# Side-chain swaps in a minibinder for an anti-sigma factor antagonist

The target was an anti-sigma factor antagonist from Pseudomonadota, possibly one domain of it: MNIDVDRRDEAIVATVQAPRLDAAQASAFRTALLDVVKDGPTARLVLDLQAVKMIDSSGLGVLVSVLKSMGGRGSIAIAGASAAVQGVFKLTRLDRVFPLHDSVAAALAA

The starting minibinder was: SFLSPEEEKALLKKIEFTMRQRLKFLKELDLPEFYAKILLDDAEKMYKKYKNPKAKKILKKYKKKLEETIEEEKNN

Folding the sequences together gives this model.
């Protein structure tokens, strides 16, 4: 899975270049995100989902498992998600776990 | 204010769908206790928000199922 990574002093910005985060993509998505966070488990991850058209329970499960791997000191924020993708986070109230922002800039300013 | 029959049906369907999806997620994702507490807090707010007796009955049943699911996770 193609994830473009921009490492900064205060955060890691990861841009997911896949249109779907579902069961077919879950294993590759998990492996790629774990690699992104392995060197900085206390880092703040900003996950840019602007290219993502769809996410289901499998994709959300990956986010939860990656957050757990970061321990209590890491965090994941979501940037640029479409209305459809935001709806999935809000339906599950995972927006209370993964804060939603309109853009990477908004997420970094938070 | 009271709901028309069509508005009531739409409300109950939305609540039931939402609750079913949240319970499914809680079980499938094996999420930590803090997520279950977030779901319970939200369910309590919804219970207070909706005055319709049928909606309250669905929400009460959902809250009970959330509590049961949390207890099962503590025993695992």
């Amino acid at each position: 899975m193609n994830i473009d990574v921009d490492r900064r002093d205060e955060a890691i910005v990861a841009t997911v270049q896949a249109p779907r985060l579902d069961a077919a993509q879950a294993s590759a998505f998990r492996t790629a995100l774990l690699d992104v966070v392995k060197d900085g488990p206390t880092a703040r991850l900003v996950l840019d989902l602007q290219a993502v058209k769809m996410i289901d329970s499998s994709g959300l499960g990956v986010l939860v498992s990656v957050l757990k791997s970061m321990g209590g000191r890491g965090s994941i924020a979501i940037a640029g998600a479409s209305a459809a993708v935001q709806g999935v986070f809000k339906l599950t109230r995972l927006d209370r776990v993964f804060p939603l922002h309109d853009s990477v800039a908004a997420a970094l300013a938070a | 204010s009271f709901l028309s029959p069509e508005e009531e049906k739409a409300l109950l369907k939305k609540i039931e769908f939402t609750m079913r999806q949240r319970l499914k997620f809680l079980k499938e994702l094996d999420l930590p206790e803090f997520y279950a507490k977030i779901l319970l807090d939200d369910a309590e707010k919804m219970y207070k928000k909706y005055k319709n007796p049928k909606a309250k009955k669905i929400l009460k049943k959902y809250k009970k199922k959330l509590e049961e699911t949390i207890e099962e996770e503590k025993n695992n």

All structures and binding outcomes here were computed predictions, not measurements.

1. The first variant changed the binder's arginine 22 to tryptophan, phenylalanine 25 to glutamine, tyrosine 35 to phenylalanine and leucine 39 to tryptophan. Arg22 and Tyr35 had hydrogen-bonded to the target backbone at Leu91 and Thr92, respectively; Phe25 had rested against target Ser57, Leu60 and Thr92, and Leu39 against target Arg93. Predicted affinity fell sharply, and the starting design remained the running best. No reliable binding mode emerged. Polar and nonpolar contacts had been altered together, so their shares could not be separated.

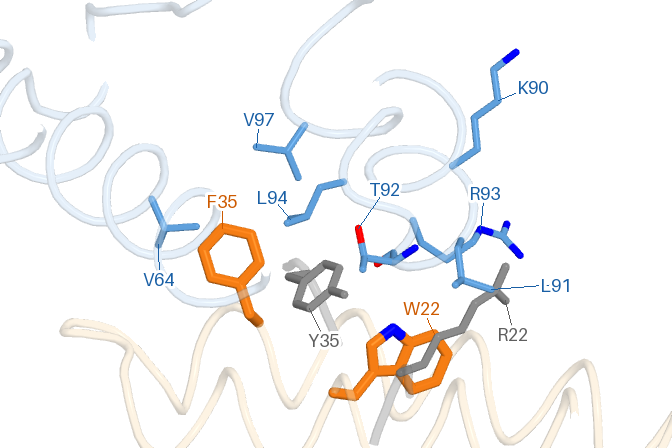
Binder swaps Tyr35 to Phe and Arg22 to Trp near target Leu91, Thr92 and Arg93, with old side chains gray, new ones orange and target residues blue. Each close-up shows one of several predicted models, with close polar atoms joined by dashes; the text goes by what most predictions agree on, which may be fewer bonds.

2. Phenylalanine 25 went to leucine and tyrosine 35 to valine, replacing binder rings from the first and second helices that both met target Thr92. Modeling suggested that the binder lost affinity. Leu25 reached target Leu94 but left Leu60, while Val35 touched target Val64 and Leu94 without a hydrogen bond. Hydrophobic character alone apparently could not replace the rings' reach and the tyrosine hydroxyl.

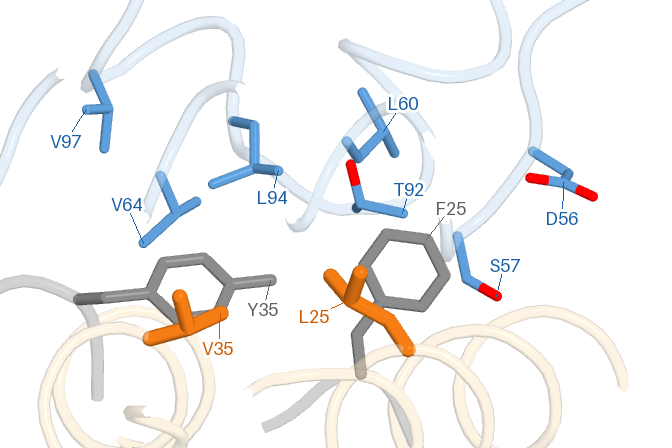
Phe25 to Leu and Tyr35 to Val near target Leu60, Thr92 and Leu94.

3. Arginine 22 became lysine and leucine 39 tyrosine, at binder positions that both adjoined target Arg93. Binding after these swaps was predicted, tentatively, to be much reduced. The complex could not be placed with confidence. Lysine kept the charge but lacked arginine's flat, hydrogen-bonding guanidinium group, which may have mattered, although the tyrosine could also have interfered.

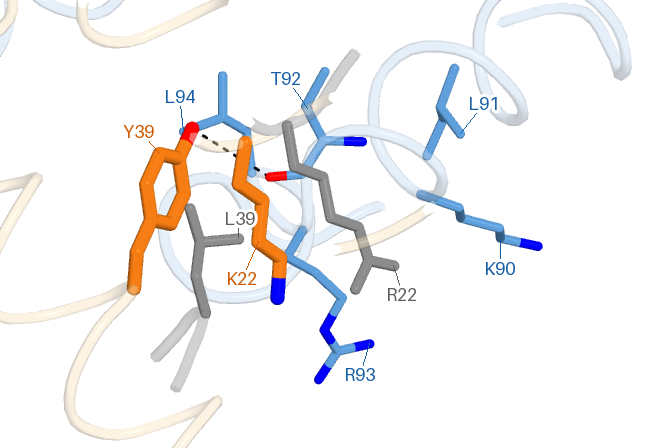
Arg22 to Lys and Leu39 to Tyr near target Leu91 and Arg93.

4. The binder's phenylalanine 25, against target Ser57, Leu60 and Thr92, became isoleucine, and its leucine 39, against target Arg93, became methionine. Computed binding worsened. Met39 preserved its contact, but Ile25 missed target Leu60, as Leu25 had. Short, branched side chains seemed unable to span this patch.

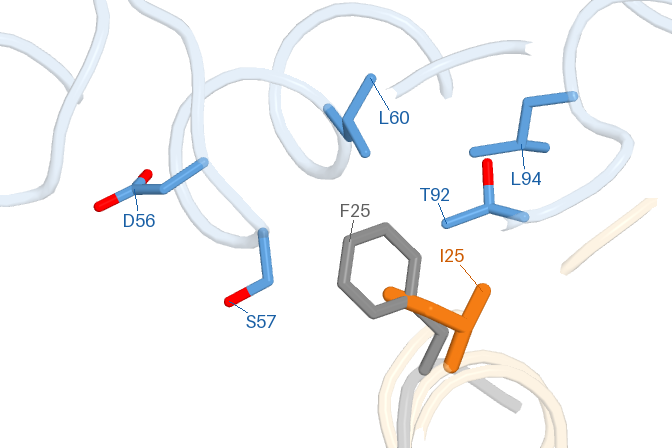
Phe25 to Ile near target Ser57, Leu60 and Thr92.

5. This variant changed threonine 18 to isoleucine, arginine 22 to tyrosine, glutamate 28 to isoleucine and aspartate 30 to asparagine. Binder Thr18 and Arg22 had engaged target Leu91, Glu28 had grazed target Ser57, and the Asp30 backbone had hydrogen-bonded to target Lys68. The prediction read as a large loss for binding. No credible arrangement was found, and the removal of Arg22 was again a suspect.

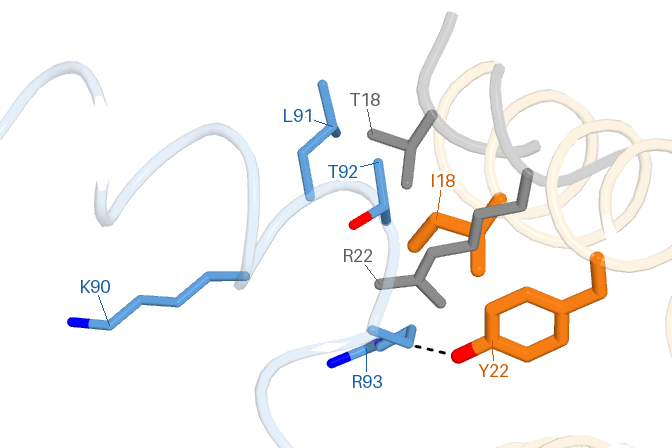
Arg22 to Tyr and Thr18 to Ile near target Leu91 and Arg93.

6. The binder's glutamine 21, beside target Leu91, became isoleucine, and leucine 39, beside target Arg93, became tyrosine. The expected affinity trailed that of the running best. The binder shifted, with Tyr39 hydrogen-bonding to the target's Thr92 backbone and the backbones of Ile21 and Phe25 to target Ser57. Tyr35 lost its own bond to Thr92, so the new contacts probably came at the expense of a better fit.

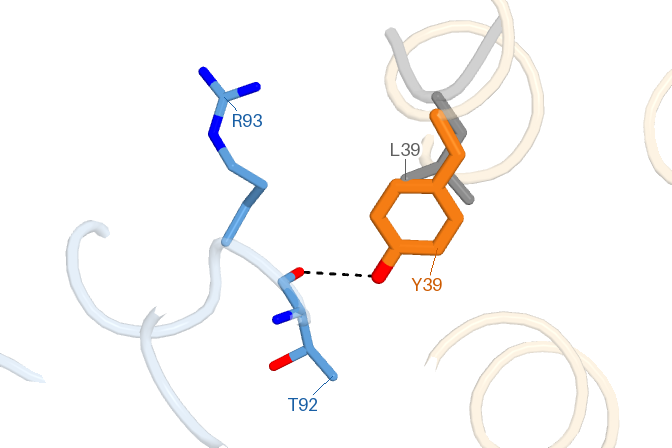
Leu39 to Tyr near target Thr92 and Arg93, with the old binder laid onto the new pose.

7. Leucine 29 went to phenylalanine, isoleucine 38 to valine, aspartate 42 to serine and asparagine 52 to aspartate. Binder Leu29 had skimmed target Ser57 and Gly61, Ile38 had met target Arg96, Asp42 had formed a salt bridge with target Arg93, and Asn52 had no steady partner. Predicted affinity declined. Phe29 spread over target Ser57, Leu60, Gly61 and Leu94, and Val38 met target Arg93 and Val97. Neutral Ser42 could not keep the salt bridge, a loss that may have outweighed the added packing.

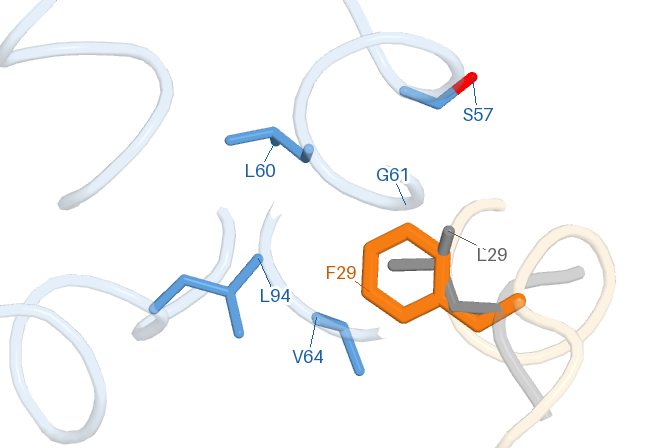
Leu29 to Phe near target Ser57, Leu60, Gly61 and Leu94.

8. The swaps were glutamate 28 to aspartate, aspartate 30 to glutamine, isoleucine 38 to serine and leucine 39 to isoleucine. These binder residues had adjoined target Ser57, Lys68, Arg96 and Arg93, respectively. Modeling suggested a large loss of affinity. Gln30 and Ile39 kept their contacts, Asp28 had none, and Ser38 hydrogen-bonded to target Arg96, whose salt bridge with binder Asp41 disappeared. A small polar group was perhaps poor cover for the arginine's nonpolar stem.

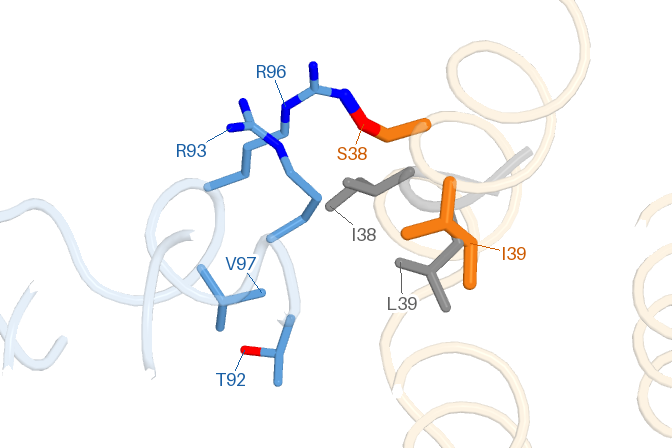
Ile38 to Ser and Leu39 to Ile near target Arg93 and Arg96.

9. The binder's arginine 22, whose charge lay close to that of target Arg93, became glutamate, and leucine 39, also against Arg93, became phenylalanine. Binding afterward appeared far weaker in the prediction. No dependable complex resulted. Any benefit from reversing the charge apparently failed to cover the loss of the hydrogen bond donor or the added ring.

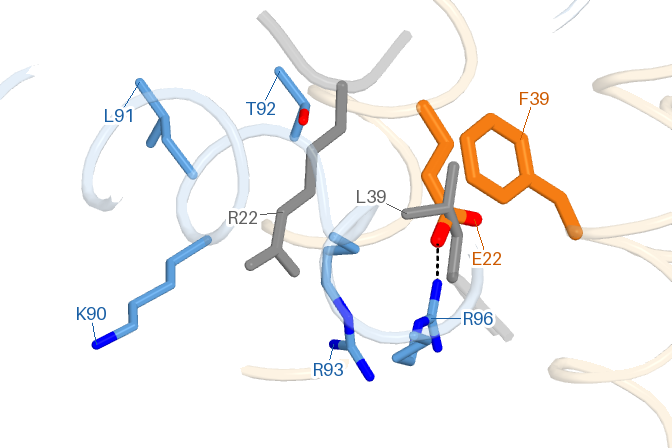
Arg22 to Glu and Leu39 to Phe near target Leu91 and Arg93.

10. Lysine 24 went to phenylalanine, phenylalanine 25 to methionine, leucine 31 to phenylalanine and glutamate 44 to aspartate. Binder Lys24 and Glu44 had lacked steady contacts, Phe25 had covered target Ser57, Leu60 and Thr92, and Leu31 had met target Val64. Computed binding improved greatly, and all four swaps passed into the new running best. Phe24 settled against target Ser57, and the long, flexible Met25 kept the old contacts while adding target Leu94. Phe31 and Asp44 had no steady partners. Broader nonpolar coverage was a plausible cause, though no swap was isolated.

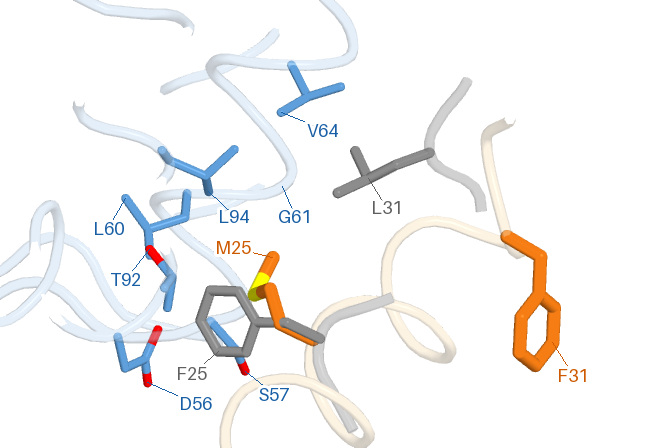
Phe25 to Met and Leu31 to Phe near target Leu60, Val64 and Leu94.

11. The binder's tyrosine 35, bonded to the target's Thr92 backbone, became phenylalanine, and aspartate 42, paired with target Arg93, became leucine. The prediction amounted to a heavy loss for binding. The binder's placement was uncertain, probably because neither replacement could make the polar interaction that had helped orient the second helix.

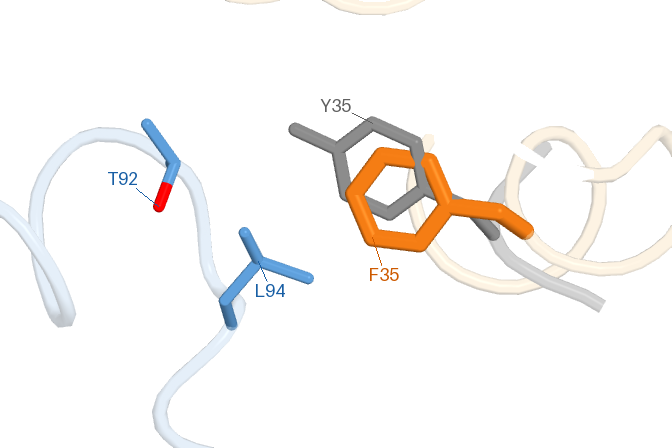
Tyr35 to Phe near target Thr92 and Leu94, with the variant laid onto the earlier pose.

12. Arginine 22 became glutamate and tyrosine 35 phenylalanine, at the binder positions bonded to the target backbone at Leu91 and Thr92. The expected affinity lagged far behind that of the running best. No convincing binding mode remained. Neither new side chain could donate a hydrogen bond, which likely left the target's backbone carbonyls without partners.

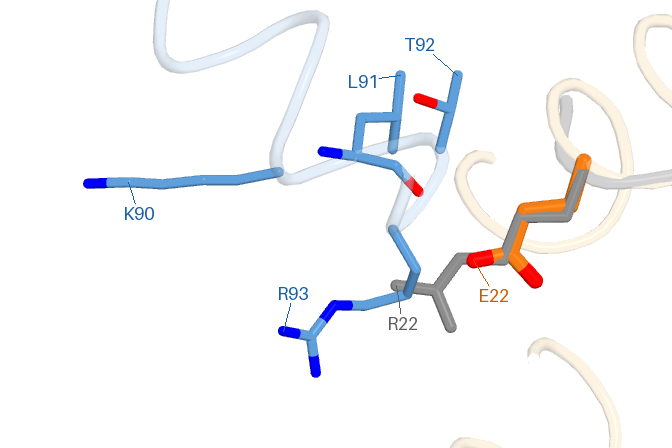
Arg22 to Glu near target Leu91 and Arg93, with the variant laid onto the earlier pose.

13. The binder's tyrosine 35, at target Thr92 and Leu94, went to leucine, and lysine 45, near the like-charged target Arg96, to asparagine. Predicted affinity dropped steeply. Leu35 touched only target Leu94, Asn45 had no steady contact, and binder Asp41 lost its salt bridge to Arg96. Relieving the charge repulsion seemingly did not make up for the missing tyrosine.

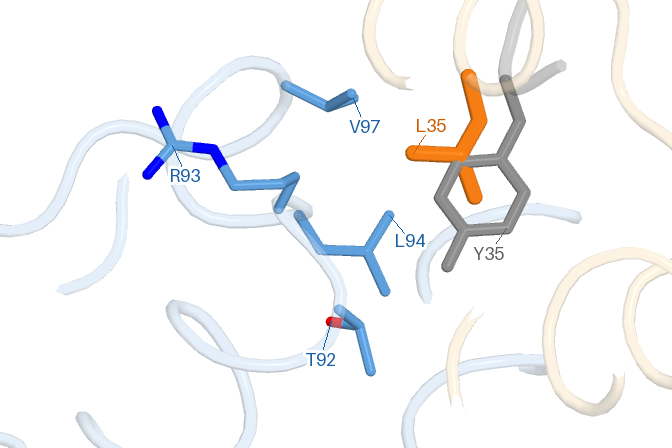
Tyr35 to Leu near target Thr92 and Leu94.

14. This variant changed glutamine 21 to aspartate, leucine 29 to tyrosine, tyrosine 35 to tryptophan and isoleucine 38 to glutamate. The old binder residues had contacted target Leu91, Val64, Thr92 and Arg96, respectively. Modeling suggested that the binder lost much of its affinity. Its position could not be established. Tryptophan carries its donor differently from tyrosine, and new charges had replaced packing contacts; either may have contributed.

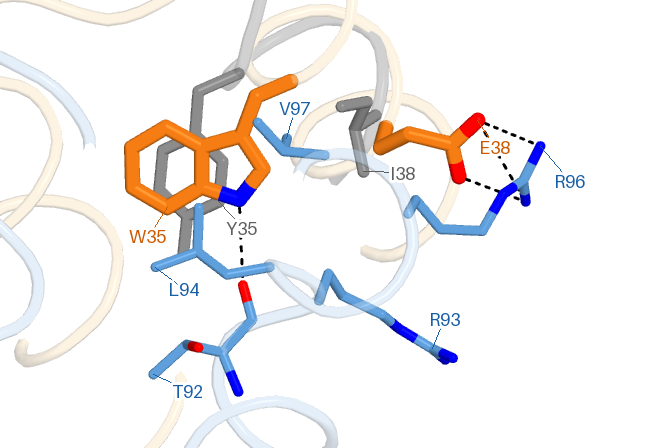
Tyr35 to Trp and Ile38 to Glu near target Thr92, Arg93 and Arg96.

15. Threonine 18 became serine, phenylalanine 24 glutamate, methionine 25 phenylalanine and phenylalanine 34 methionine. Binder Thr18 had met target Leu91, Phe24 target Ser57, Met25 the patch around target Leu60, and Phe34 target Val64 and Val97. Binding was tentatively predicted to be greatly reduced. Ser18 only brushed Leu91, Glu24 lost contact, Phe25 missed Leu60 and Leu94, and Met34 left Val64. Packing had thinned throughout, probably more than a new hydrogen bond from binder Glu28 to target Ser57 could offset.

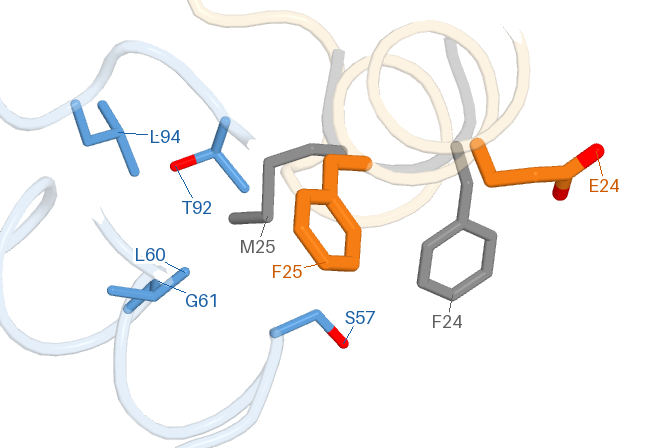
Met25 to Phe and Phe24 to Glu near target Ser57, Leu60 and Leu94.

16. The swaps were phenylalanine 17 to tyrosine, arginine 22 to glutamine, methionine 25 to glutamine and aspartate 42 to glutamate. Binder Phe17 had grazed target Leu91, Arg22 had bonded to its backbone, Met25 had covered target Leu60 and Leu94, and Asp42 had paired with target Arg93. Computed binding worsened markedly. No trustworthy complex was obtained. Besides the loss of Arg22, a polar amide probably suited the target's leucines poorly.

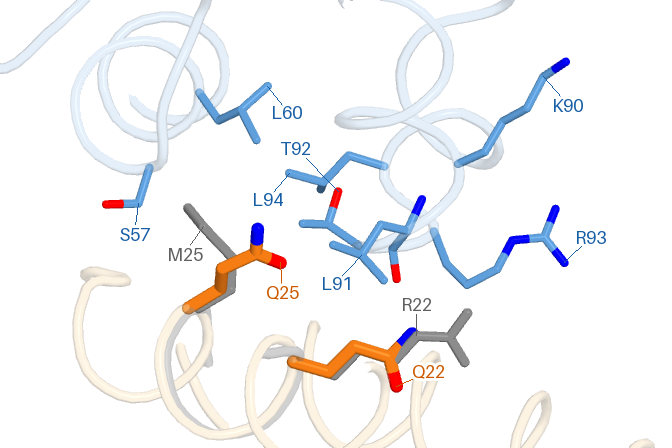
Arg22 to Gln and Met25 to Gln near target Leu60, Leu91 and Leu94, with the variant laid onto the earlier pose.

17. The binder's glutamine 21, against target Leu91, became asparagine, and leucine 29, against target Val64, became arginine. The modeled result was a large loss for binding. Asn21 kept its contact, but Arg29 found no steady partner. Binder Phe31 and Pro32 met Val64 instead, and the Asp41 salt bridge to target Arg96 lapsed. A charge was likely unwelcome on this nonpolar surface.

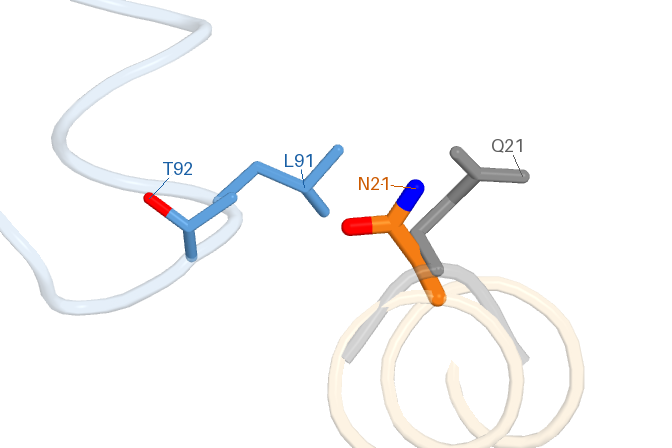
Gln21 to Asn near target Leu91 and Thr92.

18. Arginine 22 went to alanine, phenylalanine 24 to tyrosine, phenylalanine 34 to leucine and isoleucine 38 to leucine. These binder residues had engaged target Leu91, Ser57, Val97 and Arg96, respectively, among other partners. The expected affinity fell far short of that of the running best. As with every variant lacking Arg22, the binding mode was unresolved, which pointed to alanine more than to the milder swaps.

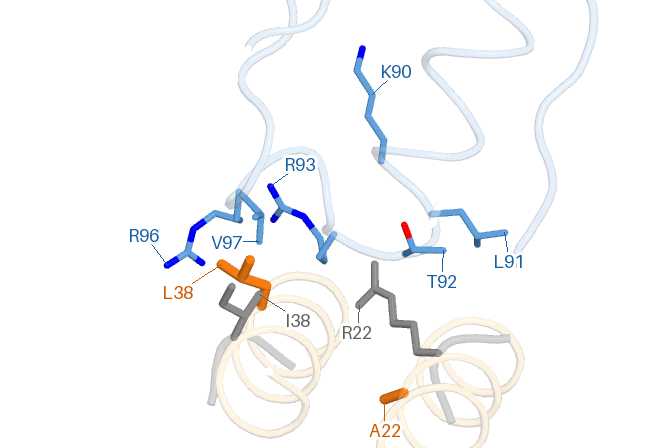
Ile38 to Leu and Arg22 to Ala near target Leu91, Arg93 and Arg96, with the variant laid onto the earlier pose.

19. The binder's methionine 25, against target Ser57, Leu60, Thr92 and Leu94, became phenylalanine, and isoleucine 38, against target Arg96, became methionine. Predicted affinity improved, and both swaps were kept. Phe25 retained those contacts and added target Val64, while Met38 lay along both target Arg93 and Arg96. Binder Arg22 gained target Thr92, and Leu29 target Val97. The Asp41 salt bridge was lost, so it appeared dispensable. Fuller packing probably explained the gain, although variant 15 showed that the fit of Phe25 could depend on its neighbors.

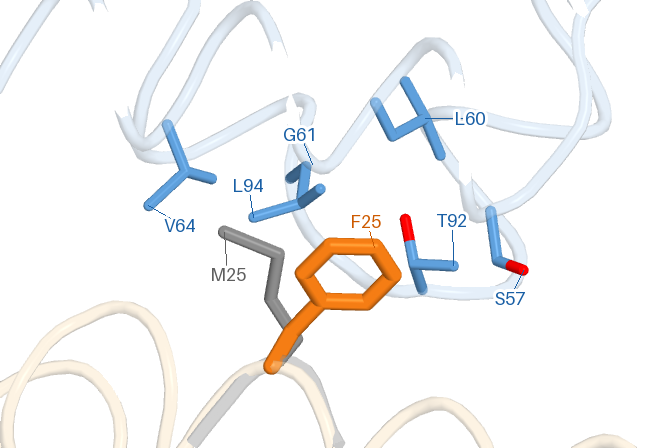
Met25 to Phe near target Leu60, Val64 and Leu94, with the old binder laid onto the new pose.

Variant 19 was the best overall, with a confidently modeled interface and far stronger predicted binding than the start. It differed from the start by Phe24, Phe31, Met38 and Asp44, although of these only Met38 made steady target contact in the final model.

Its sequence was: SFLSPEEEKALLKKIEFTMRQRLFFLKELDFPEFYAKMLLDDADKMYKKYKNPKAKKILKKYKKKLEETIEEEKNN

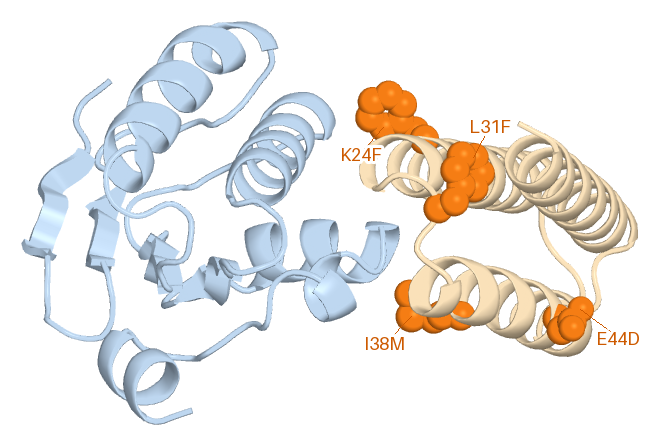
The final complex, with the target pale blue, the binder pale orange and side chains that differ from the start as orange spheres.

The predictions favored a binder that hydrogen-bonded to the target backbone at Leu91 and Thr92 through Arg22 and Tyr35, and paired Asp42 with target Arg93. Every variant replacing one of these fared worse, though none was swapped alone.

Around those anchors, the predictions favored nonpolar side chains with enough reach: phenylalanine or methionine at binder position 25 for target Leu60 and Leu94, Leu29 and Phe34 for the surface at target Val64 and Val97, and Met38 and Leu39 along the target's arginines. Binder Phe17 and Thr18 covered target Leu91. The changes to avoid were those that accompanied predicted losses: short branched or polar residues at 25, a charge at 29, small or acidic residues at 38, aromatic rings at 39, and giving up Arg22 to relieve its apparent repulsion with target Arg93.